# Fitting a nanobody to a helix and a strand

A methionine projects from a strand near the end of the target chain, offering a flexible, nonpolar side chain beside the protein's first helix. It belongs to a polymerase nucleotidyl transferase domain-containing protein from Clostridia, and the binder is a 125-residue nanobody. Every structure and binding outcome here is computed rather than measured.

Target sequence: MDEKIIYSMAKRIEEKFNPEKIIVFGSWAKGEAGPNSDVDILVIMDCAREKKRQMQVAIRKELREFKVPKDVIVASLSDINKHKDSWWTVYHPALKEGVVMYER

Starting nanobody: EVQLVESGGGVVQPGGSLRLSCAASGFLVSLFTMYWYRQAAGIERELIAYITRDGTIYYVDSVKGRFTISRDNSENTMYLQMNSLRAEDTGLYYCARAKSLSIDPRRVTDGQLHWGQGTLVTVSS

The two are predicted to dock like this:
């Protein structure tokens, strides 16, 4: 996986959507990525929860010119502030093990 | 969590050498512009050097030829080799990383940086 493409995708997200934080996680972040691995991207936004899917679609559309498999997850600030034993297990790998590409 | 931990500071005589280290976690030093700053007592922090993602290096004139910035991507660590140290080099040395991917490294402000805690360098006879 070319690090330049990952950097370019993160920069594009920062420029177009002005998020709170961008984290790349999963196999790439662990140094375990193969040729067919997805780039897992968590984008933390200051947005209403009902807007998350709209933002995910917009971000995926903006990134389609980058020719790598990718998985984009949008979280709101309130999602990140929730405590244990809930649905934060989706975000936990990114927050613990991810590479922070951008932070407001 | 972005963390930067400086080490290698100490007391050295004028003309001596020290090597500072900046161990990074929560990001890859290979992907970001990395900075060294220093702060003498009673003075604002001053930029002394940076190294960009693509390997471009800048030094302020007062350290050029004496200091060398480098990084070891396998150890995720940046270094500052300081030779021919002078009394005016005394201060607290910080490493830093830009918070944004879009910042011109020559125009970064203190609030736009993740900072380490600093390591003290004392040059005294």
């Amino acid at each position: 996986m070319d690090e330049k493409i990952i950097y370019s995708m993160a920069k594009r997200i920062e420029e177009k959507f002005n998020p709170e934080k961008i984290i790349v996680f999963g196999s790439w972040a662990k140094g375990e990525a193969g040729p067919n691995s997805d780039v897992d991207i968590l984008v933390i936004m200051d947005c209403a929860r009902e807007k998350k899917r709209q933002m995910q679609v917009a971000i995926r559309k903006e990134l389609r010119e980058f020719k790598v498999p990718k998985d984009v997850i949008v979280a709101s600030l309130s999602d990140i502030n929730k405590h244990k034993d809930s649905w934060w297990t989706v975000y936990h790998p990114a927050l613990k093990e991810g590479v922070v590409m951008y932070e407001r | 969590e972005v963390q930067l931990v400086e080490s290698g500071g100490g007391v050295v005589q004028p003309g001596g050498s020290l090597r500072l280290s900046c161990a990074a976690s929560g990001f890859l030093v290979s992907l970001f512009t990395m900075y060294w700053y220093r702060q003498a007592a009673g003075i604002e922090r001053e930029l002394i050097a940076y190294i960009t993602r693509d390997g471009t290096i800048y030094y302020v004139d007062s350290v050029k030829g004496r200091f060398t910035i480098s990084r070891d991507n396998s150890e995720n660590t940046m270094y500052l080799q300081m030779n021919s140290l002078r009394a005016e080099d005394t201060g607290l040395y910080y490493c830093a990383r830009a918070k944004s991917l879009s910042i011109d490294p020559r125009r970064v402000t203190d609030g736009q940086l993740h900072w380490g805690q600093g390591t003290l360098v004392t040059v005294s006879s």

Numbering runs sequentially along each chain and follows no antibody scheme. In the starting model, the nanobody's CDR1 loop lies against target Glu3, Trp28, Val100 and Met101. CDR2 touches target Tyr7, while CDR3 spans the helix from Tyr7 to Glu14 and the strand from Val100 to Glu103. Each candidate is built on the baseline, the best design so far, and compared with it.

## Along the target strand

The first candidate combines K99R and D104P, and the predicted effect on binding is stabilizing. Binder Lys99 pairs its backbone with that of target Glu103. Arginine keeps this pairing and adds a hydrogen bond to the backbone of target Arg104, although binder Leu28 eases away from target Trp28.

Binder position 104 has no lasting target contact as either aspartate or proline. The new hydrogen bond may help, or proline may stiffen the loop, but the effects cannot be separated. Both substitutions enter the baseline.

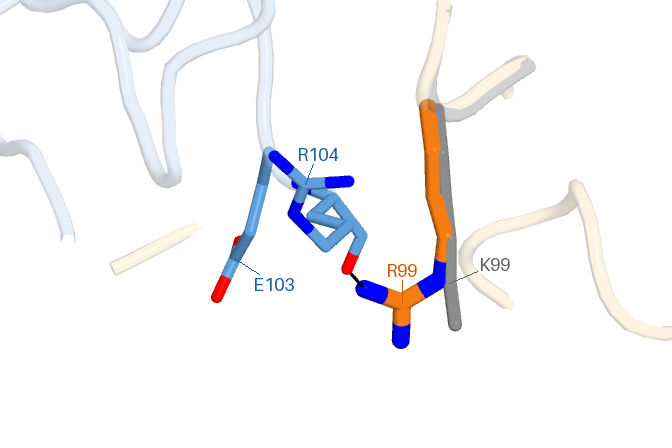
K99R beside target Glu103 and Arg104, with the old side chain in gray, the new one in orange and target residues in blue. The close-ups each come from a single predicted structure, whose polar contacts are dashed; the text counts only contacts that most of the models share.

Swap in L28F and the nanobody ends up a stronger predicted binder. In CDR1, Leu28 only grazes target Trp28 and Val99, whereas phenylalanine rests against both. Its broad ring probably covers a nonpolar patch that leucine struggles to reach. Phe28 is carried forward.

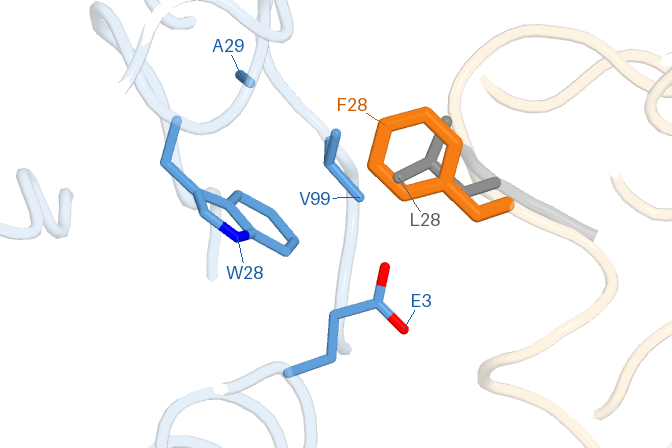
L28F with target Glu3, Trp28, Ala29 and Val99.

## Where CDR3 spans helix and strand

In silico, R53A with S100Y should lower affinity sharply. In the baseline, Arg53 of CDR2 leans on target Tyr7, while Ser100 of CDR3 hydrogen-bonds to target Glu14 and touches Tyr102. The candidate cannot be placed reliably on the target. Alanine may give up useful packing, and tyrosine may be too bulky to stand in for serine, but neither is tested alone. Both are dropped.

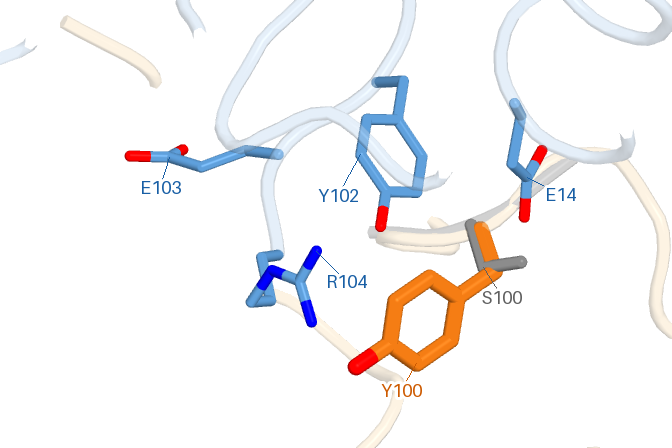
S100Y with target Glu14, Tyr102, Glu103 and Arg104.

If L101G is engineered into the baseline, the target is expected to find it a far looser partner. Binder Leu101 nestles among target Tyr7, Ala10, Lys11 and Met101, and its backbone hydrogen-bonds to Tyr7 and Glu14. With glycine, no dependable binding arrangement emerges. Removing the side chain presumably empties this pocket between helix and strand and makes the loop floppier. Leucine stays.

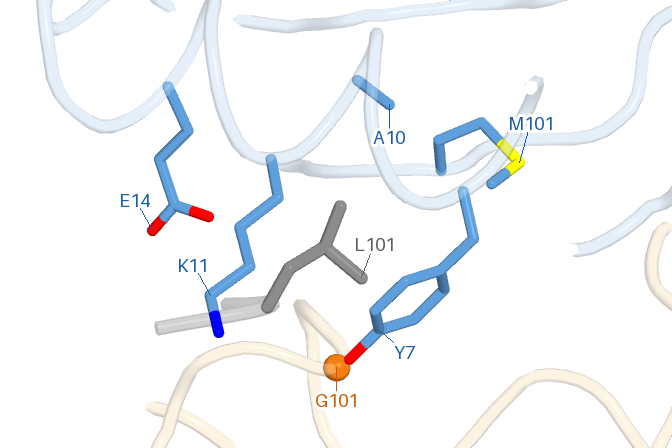
L101G laid onto the baseline pose, with target Tyr7, Ala10, Lys11, Glu14 and Met101.

For L101M, the computed binding call is an improvement on the baseline. The binder's new methionine touches the same target residues as leucine and also packs against Glu14. Its backbone keeps the hydrogen bond to target Glu14 but loses the one to Tyr7. A flexible, unbranched hydrophobic chain seems able to follow the pocket's contours, and it joins the baseline.

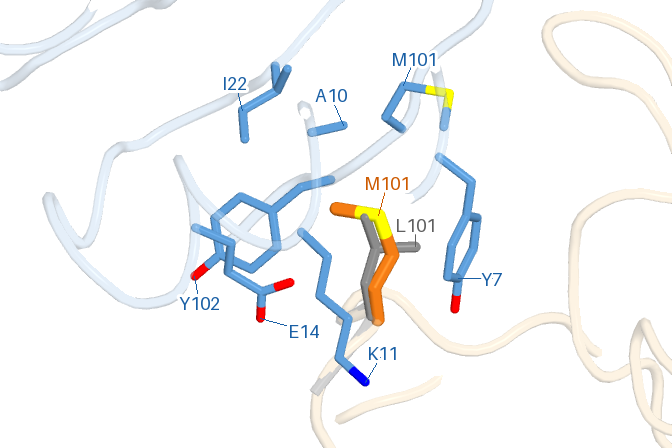
L101M among target Tyr7, Ala10, Lys11, Glu14, Ile22, Met101 and Tyr102.

The next candidate carries R97E, which is predicted to be strongly destabilizing for binding. At the base of CDR3, Arg97 hydrogen-bonds to the backbone of target Val100. Glutamate is shorter, opposite in charge and unable to donate a hydrogen bond to a backbone carbonyl. That may explain why the model finds no convincing complex. Arg97 is retained.

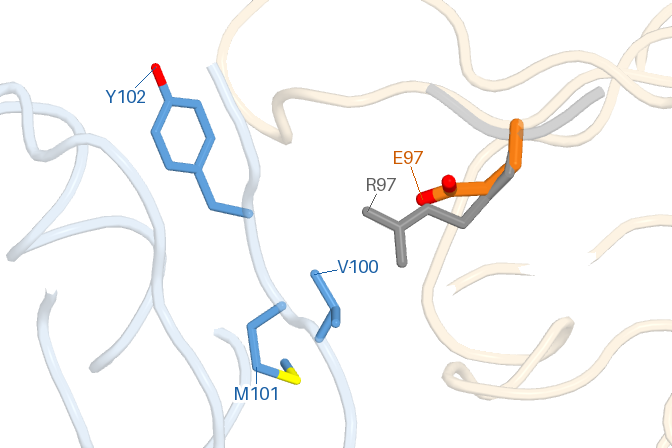
R97E beside target Val100, Met101 and Tyr102.

## The CDR1 patch and its CDR3 neighbors

Swap in L31W, M101L and R106E together and the result is a stronger binder in the model. Binder Leu31 touches target Glu3, Trp28 and Met101. Tryptophan keeps Glu3 and Met101 and trades Trp28 for Ile6 and Val99, stretching its large ring from helix to strand. Nearby, binder Phe28 shifts from target Trp28 to Ala29, and binder Phe32 picks up target Val99.

In CDR3, the restored Leu101 recovers its backbone bond to target Tyr7 and gives up the packing against Glu14. Binder Ser102 gains contact with target Lys11, while position 106 has no stable partner before or after. The tryptophan is a tempting explanation, though this candidate alone cannot assign credit. All three substitutions go forward.

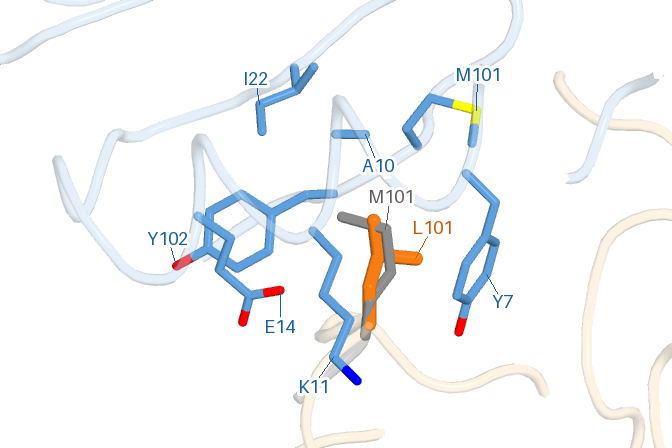
M101L among target Tyr7, Ala10, Lys11, Glu14, Ile22, Met101 and Tyr102.

In silico, the combination of F28L, F32N and S100E should greatly reduce affinity. The baseline's Phe28 and Phe32 together cover target Ala29, Val99 and Met101, and its Ser100 hydrogen-bonds to target Glu14. The candidate has no trustworthy bound structure to inspect. Plausibly, a smaller leucine and a polar asparagine cover the patch poorly, while glutamate brings a negative charge up against target Glu14. None is kept.

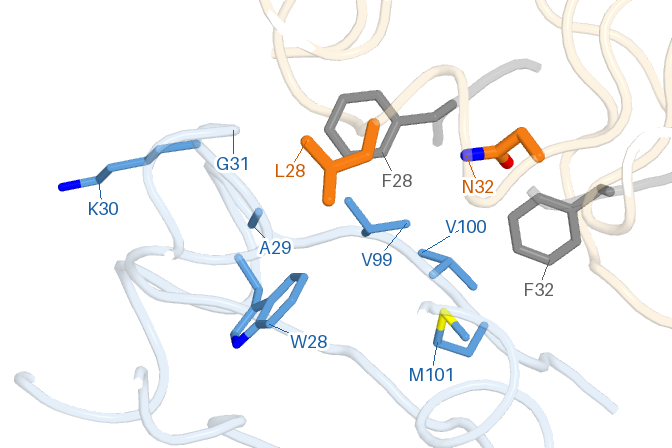
F28L and F32N near target Trp28, Ala29, Val99, Val100 and Met101.

Build in W31F, F32M and R99K, and the target is predicted to find a much looser partner. Binder Phe31 still reaches target Glu3 and Met101 but misses Ile6 and Val99. Binder Met32 only brushes target Met101, and Lys99 keeps its backbone pairing without the bond to target Arg104.

Elsewhere, binder His114 gains a hydrogen bond to target Glu103, and binder Ser102 loses its packing against target Lys11. The scattered losses appear to outweigh the gain, and the baseline stands.

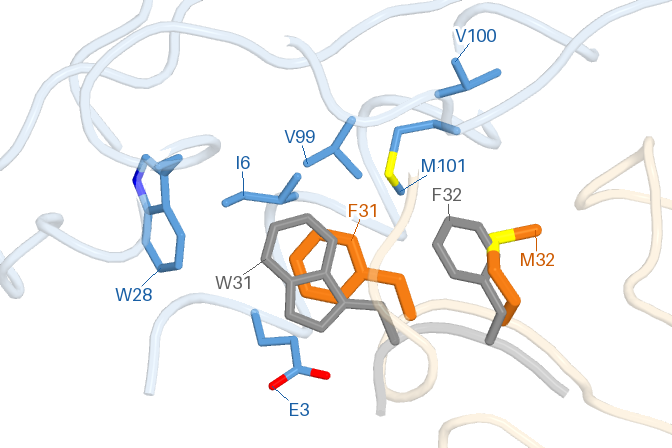
W31F and F32M with target Glu3, Ile6, Trp28, Val99, Val100 and Met101.

## The pocket beside target Tyr7

For L101N, predicted binding is greatly weakened relative to the baseline, and the nanobody's placement becomes uncertain. Asparagine is close to leucine in size, so bulk alone is unlikely to satisfy this pocket. Its amide would probably shed water without finding good partners among target Tyr7, Ala10, Met101 and the hydrocarbon stem of Lys11. The substitution is discarded.

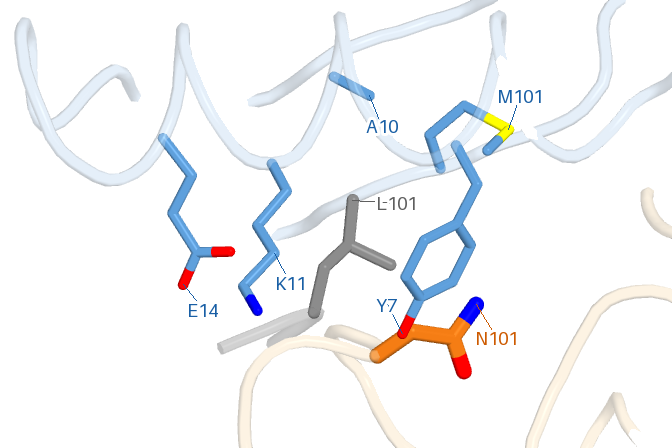
L101N laid onto the baseline pose, with target Tyr7, Ala10, Lys11, Glu14 and Met101.

Another candidate pairs S100Y with L101F, and the computed verdict is heavily destabilizing for binding. Rigid rings replace both the serine that bonds to target Glu14 and the leucine that fills the pocket, and no clear docking geometry results. Crowding is a reasonable guess, though either ring could be responsible. The baseline is unchanged.

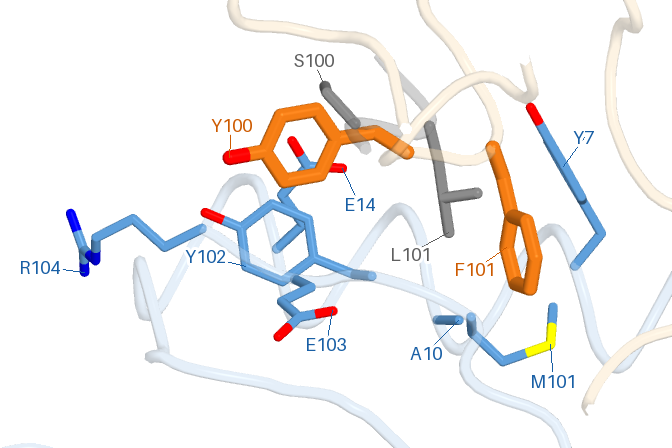
S100Y and L101F laid onto the baseline pose, near target Tyr7, Ala10, Glu14 and Met101 through Arg104.

Swap in R53M, L101W and H114Q and the nanobody ends up a far weaker predicted binder. These substitutions alter the side chain resting on target Tyr7, the pocket residue, and the histidine lying against target Glu103. The modelled complex is too uncertain to show new contacts. Tryptophan may overfill the pocket, but the other changes could contribute, and all three are left behind.

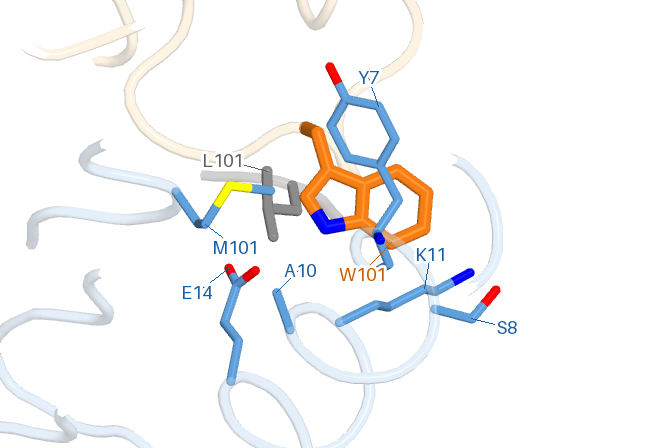
L101W with target Tyr7, Ser8, Ala10, Lys11, Glu14 and Met101.

## Across CDR3 and CDR1

In silico, D110K should leave affinity about where it is. This CDR3 position makes no persistent target contact with either side chain, which probably explains why even a charge reversal matters so little. The baseline keeps Asp110.

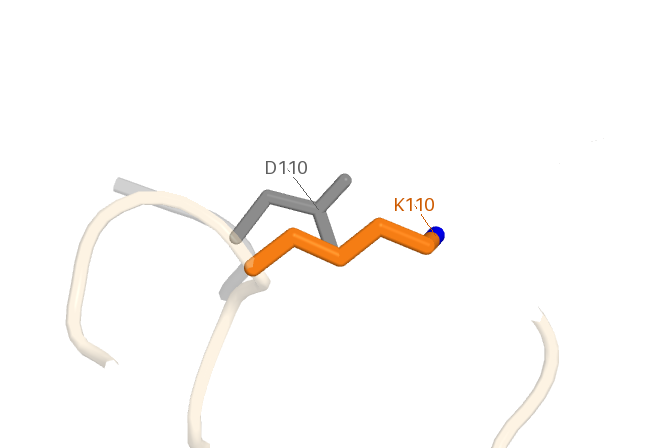
D110K, with no target residue close enough to be drawn.

If F27W is engineered into CDR1, the target is expected to find an essentially unchanged partner. Binder Phe27 skims target Val99 and Val100, and tryptophan skims only Val99, so the larger ring adds no real packing.

Binder Gly26 and Arg97 also lose hydrogen bonds to the backbones of target Val100 and Met101, respectively, and binder Ser102 slips off target Lys11. The contacts do not explain why these losses cost so little. Phe27 remains.

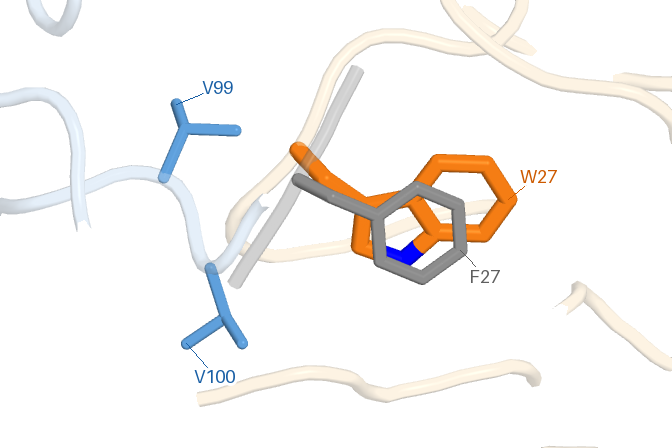
F27W beside target Val99 and Val100.

For W31L, the computed call is weaker binding than the baseline. Leucine touches target Glu3 and Trp28 but gives up tryptophan's contacts with Ile6, Val99 and Met101. Binder Phe28 moves from target Ala29 back to Trp28, while binder Phe32 and Ser102 lose target Val99 and Lys11, respectively.

This reversal isolates position 31 and supports a contribution from tryptophan itself, probably through both its reach and its influence on neighboring rings. Trp31 stays.

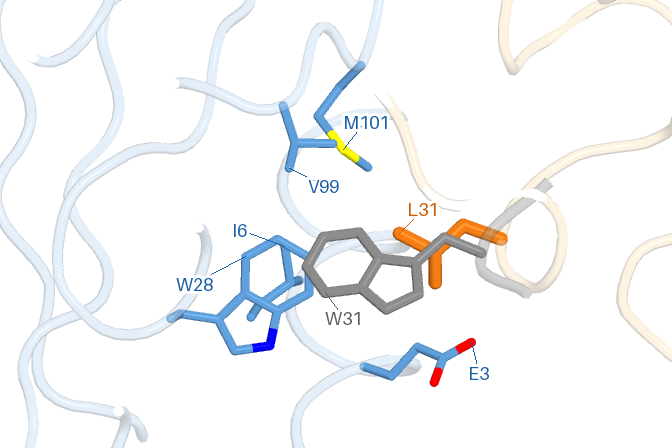
W31L with target Glu3, Ile6, Trp28, Val99 and Met101.

The candidate with F27W, R97P and S102I is predicted to be severely destabilized in its binding, with no reliable fit to the target. In the baseline, binder Arg97 hydrogen-bonds to the backbones of target Val100 and Met101. Binder Ser102 touches target Lys11 and Glu15 and bonds to Glu14 through both backbone and side chain.

Neither proline nor isoleucine can supply those side-chain hydrogen bonds, and proline may also distort the base of the loop. Since F27W alone is roughly neutral, suspicion falls on one or both CDR3 substitutions. None is adopted.

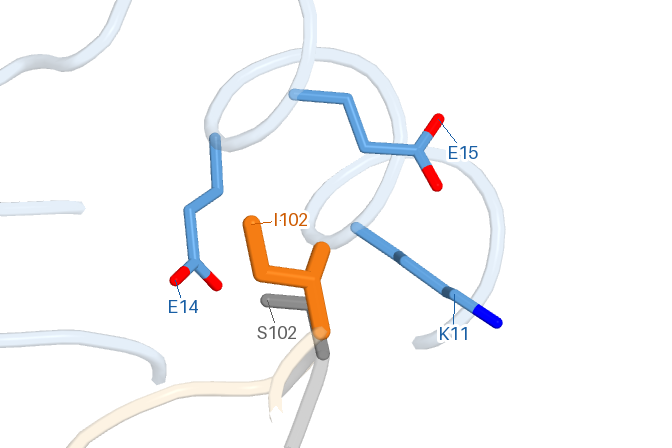
S102I beside target Lys11, Glu14 and Glu15.

Swap in F28L, W31L and R99K, all starting residues, and the modelled result is a much weaker binder. Binder Leu28 leaves target Ala29 and Val99 and only grazes Glu3 and Trp28. Binder Leu31 holds just target Glu3, and binder Lys99 lacks the bond to target Arg104.

The losses spread: binder Phe32 lets go of target Val99, and binder Arg97 and Leu101 both lose contact with target Met101. A new hydrogen bond from binder His114 to target Glu103 apparently cannot compensate. The drop is larger than for W31L alone, which suggests that Phe28, Arg99 or both also help. The baseline holds.

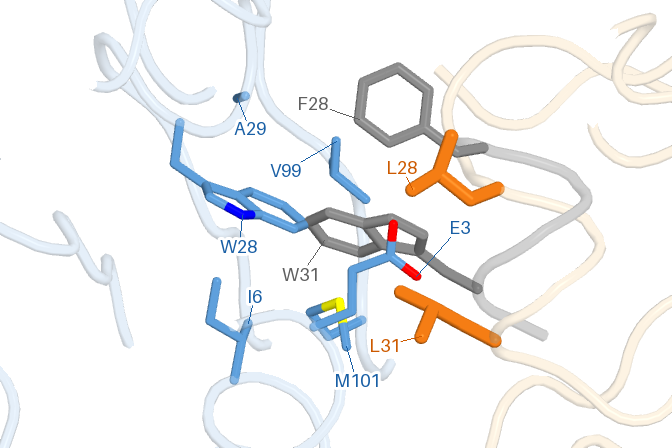
F28L and W31L with target Glu3, Ile6, Trp28, Ala29, Val99 and Met101.

## The whole interface

The best design carries L28F, L31W, K99R, D104P and R106E. Its predicted binding is far better than that of the starting nanobody, with moderate confidence in the modelled interface.

Final nanobody: EVQLVESGGGVVQPGGSLRLSCAASGFFVSWFTMYWYRQAAGIERELIAYITRDGTIYYVDSVKGRFTISRDNSENTMYLQMNSLRAEDTGLYYCARARSLSIPPERVTDGQLHWGQGTLVTVSS

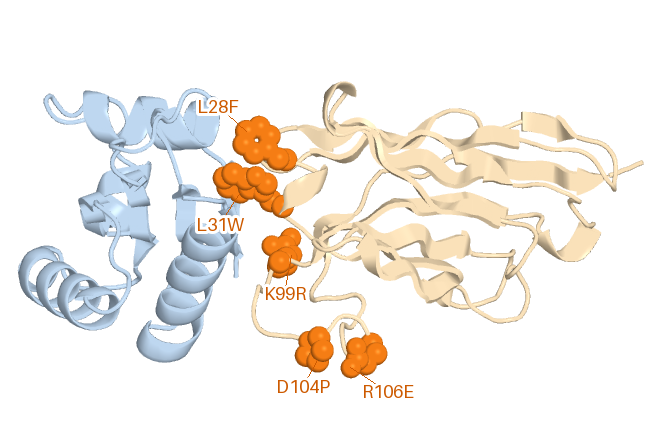
The final complex, with the target in pale blue, the binder in pale orange and side chains that differ from the start as orange spheres.

The predictions favor a binder that approaches target Met101 with nonpolar side chains from both CDR1 and CDR3. In CDR1, that means Phe28 and Trp31, each supported by a single substitution, alongside Phe32, which is changed only in combinations. In CDR3, position 101 needs a medium-sized hydrophobic residue, leucine or methionine, for the pocket beside target Tyr7. Glycine and asparagine fare badly there, as do the combinations that put an aromatic ring in the pocket.

Around this core, the predictions favor hydrogen-bond donors: arginine at binder position 97, and probably 99, for the target's backbone, and small serines at 100 and 102 for target Glu14. The case for the serines rests on their contacts and on combined substitutions. The changes tried alone at binder positions 27 and 110 offer no clear gain. The moves to avoid, by these predictions, are shrinking the CDR1 rings, making the pocket residue tiny or polar, putting an acid at 97, and probably crowding the serines' positions with bulkier side chains.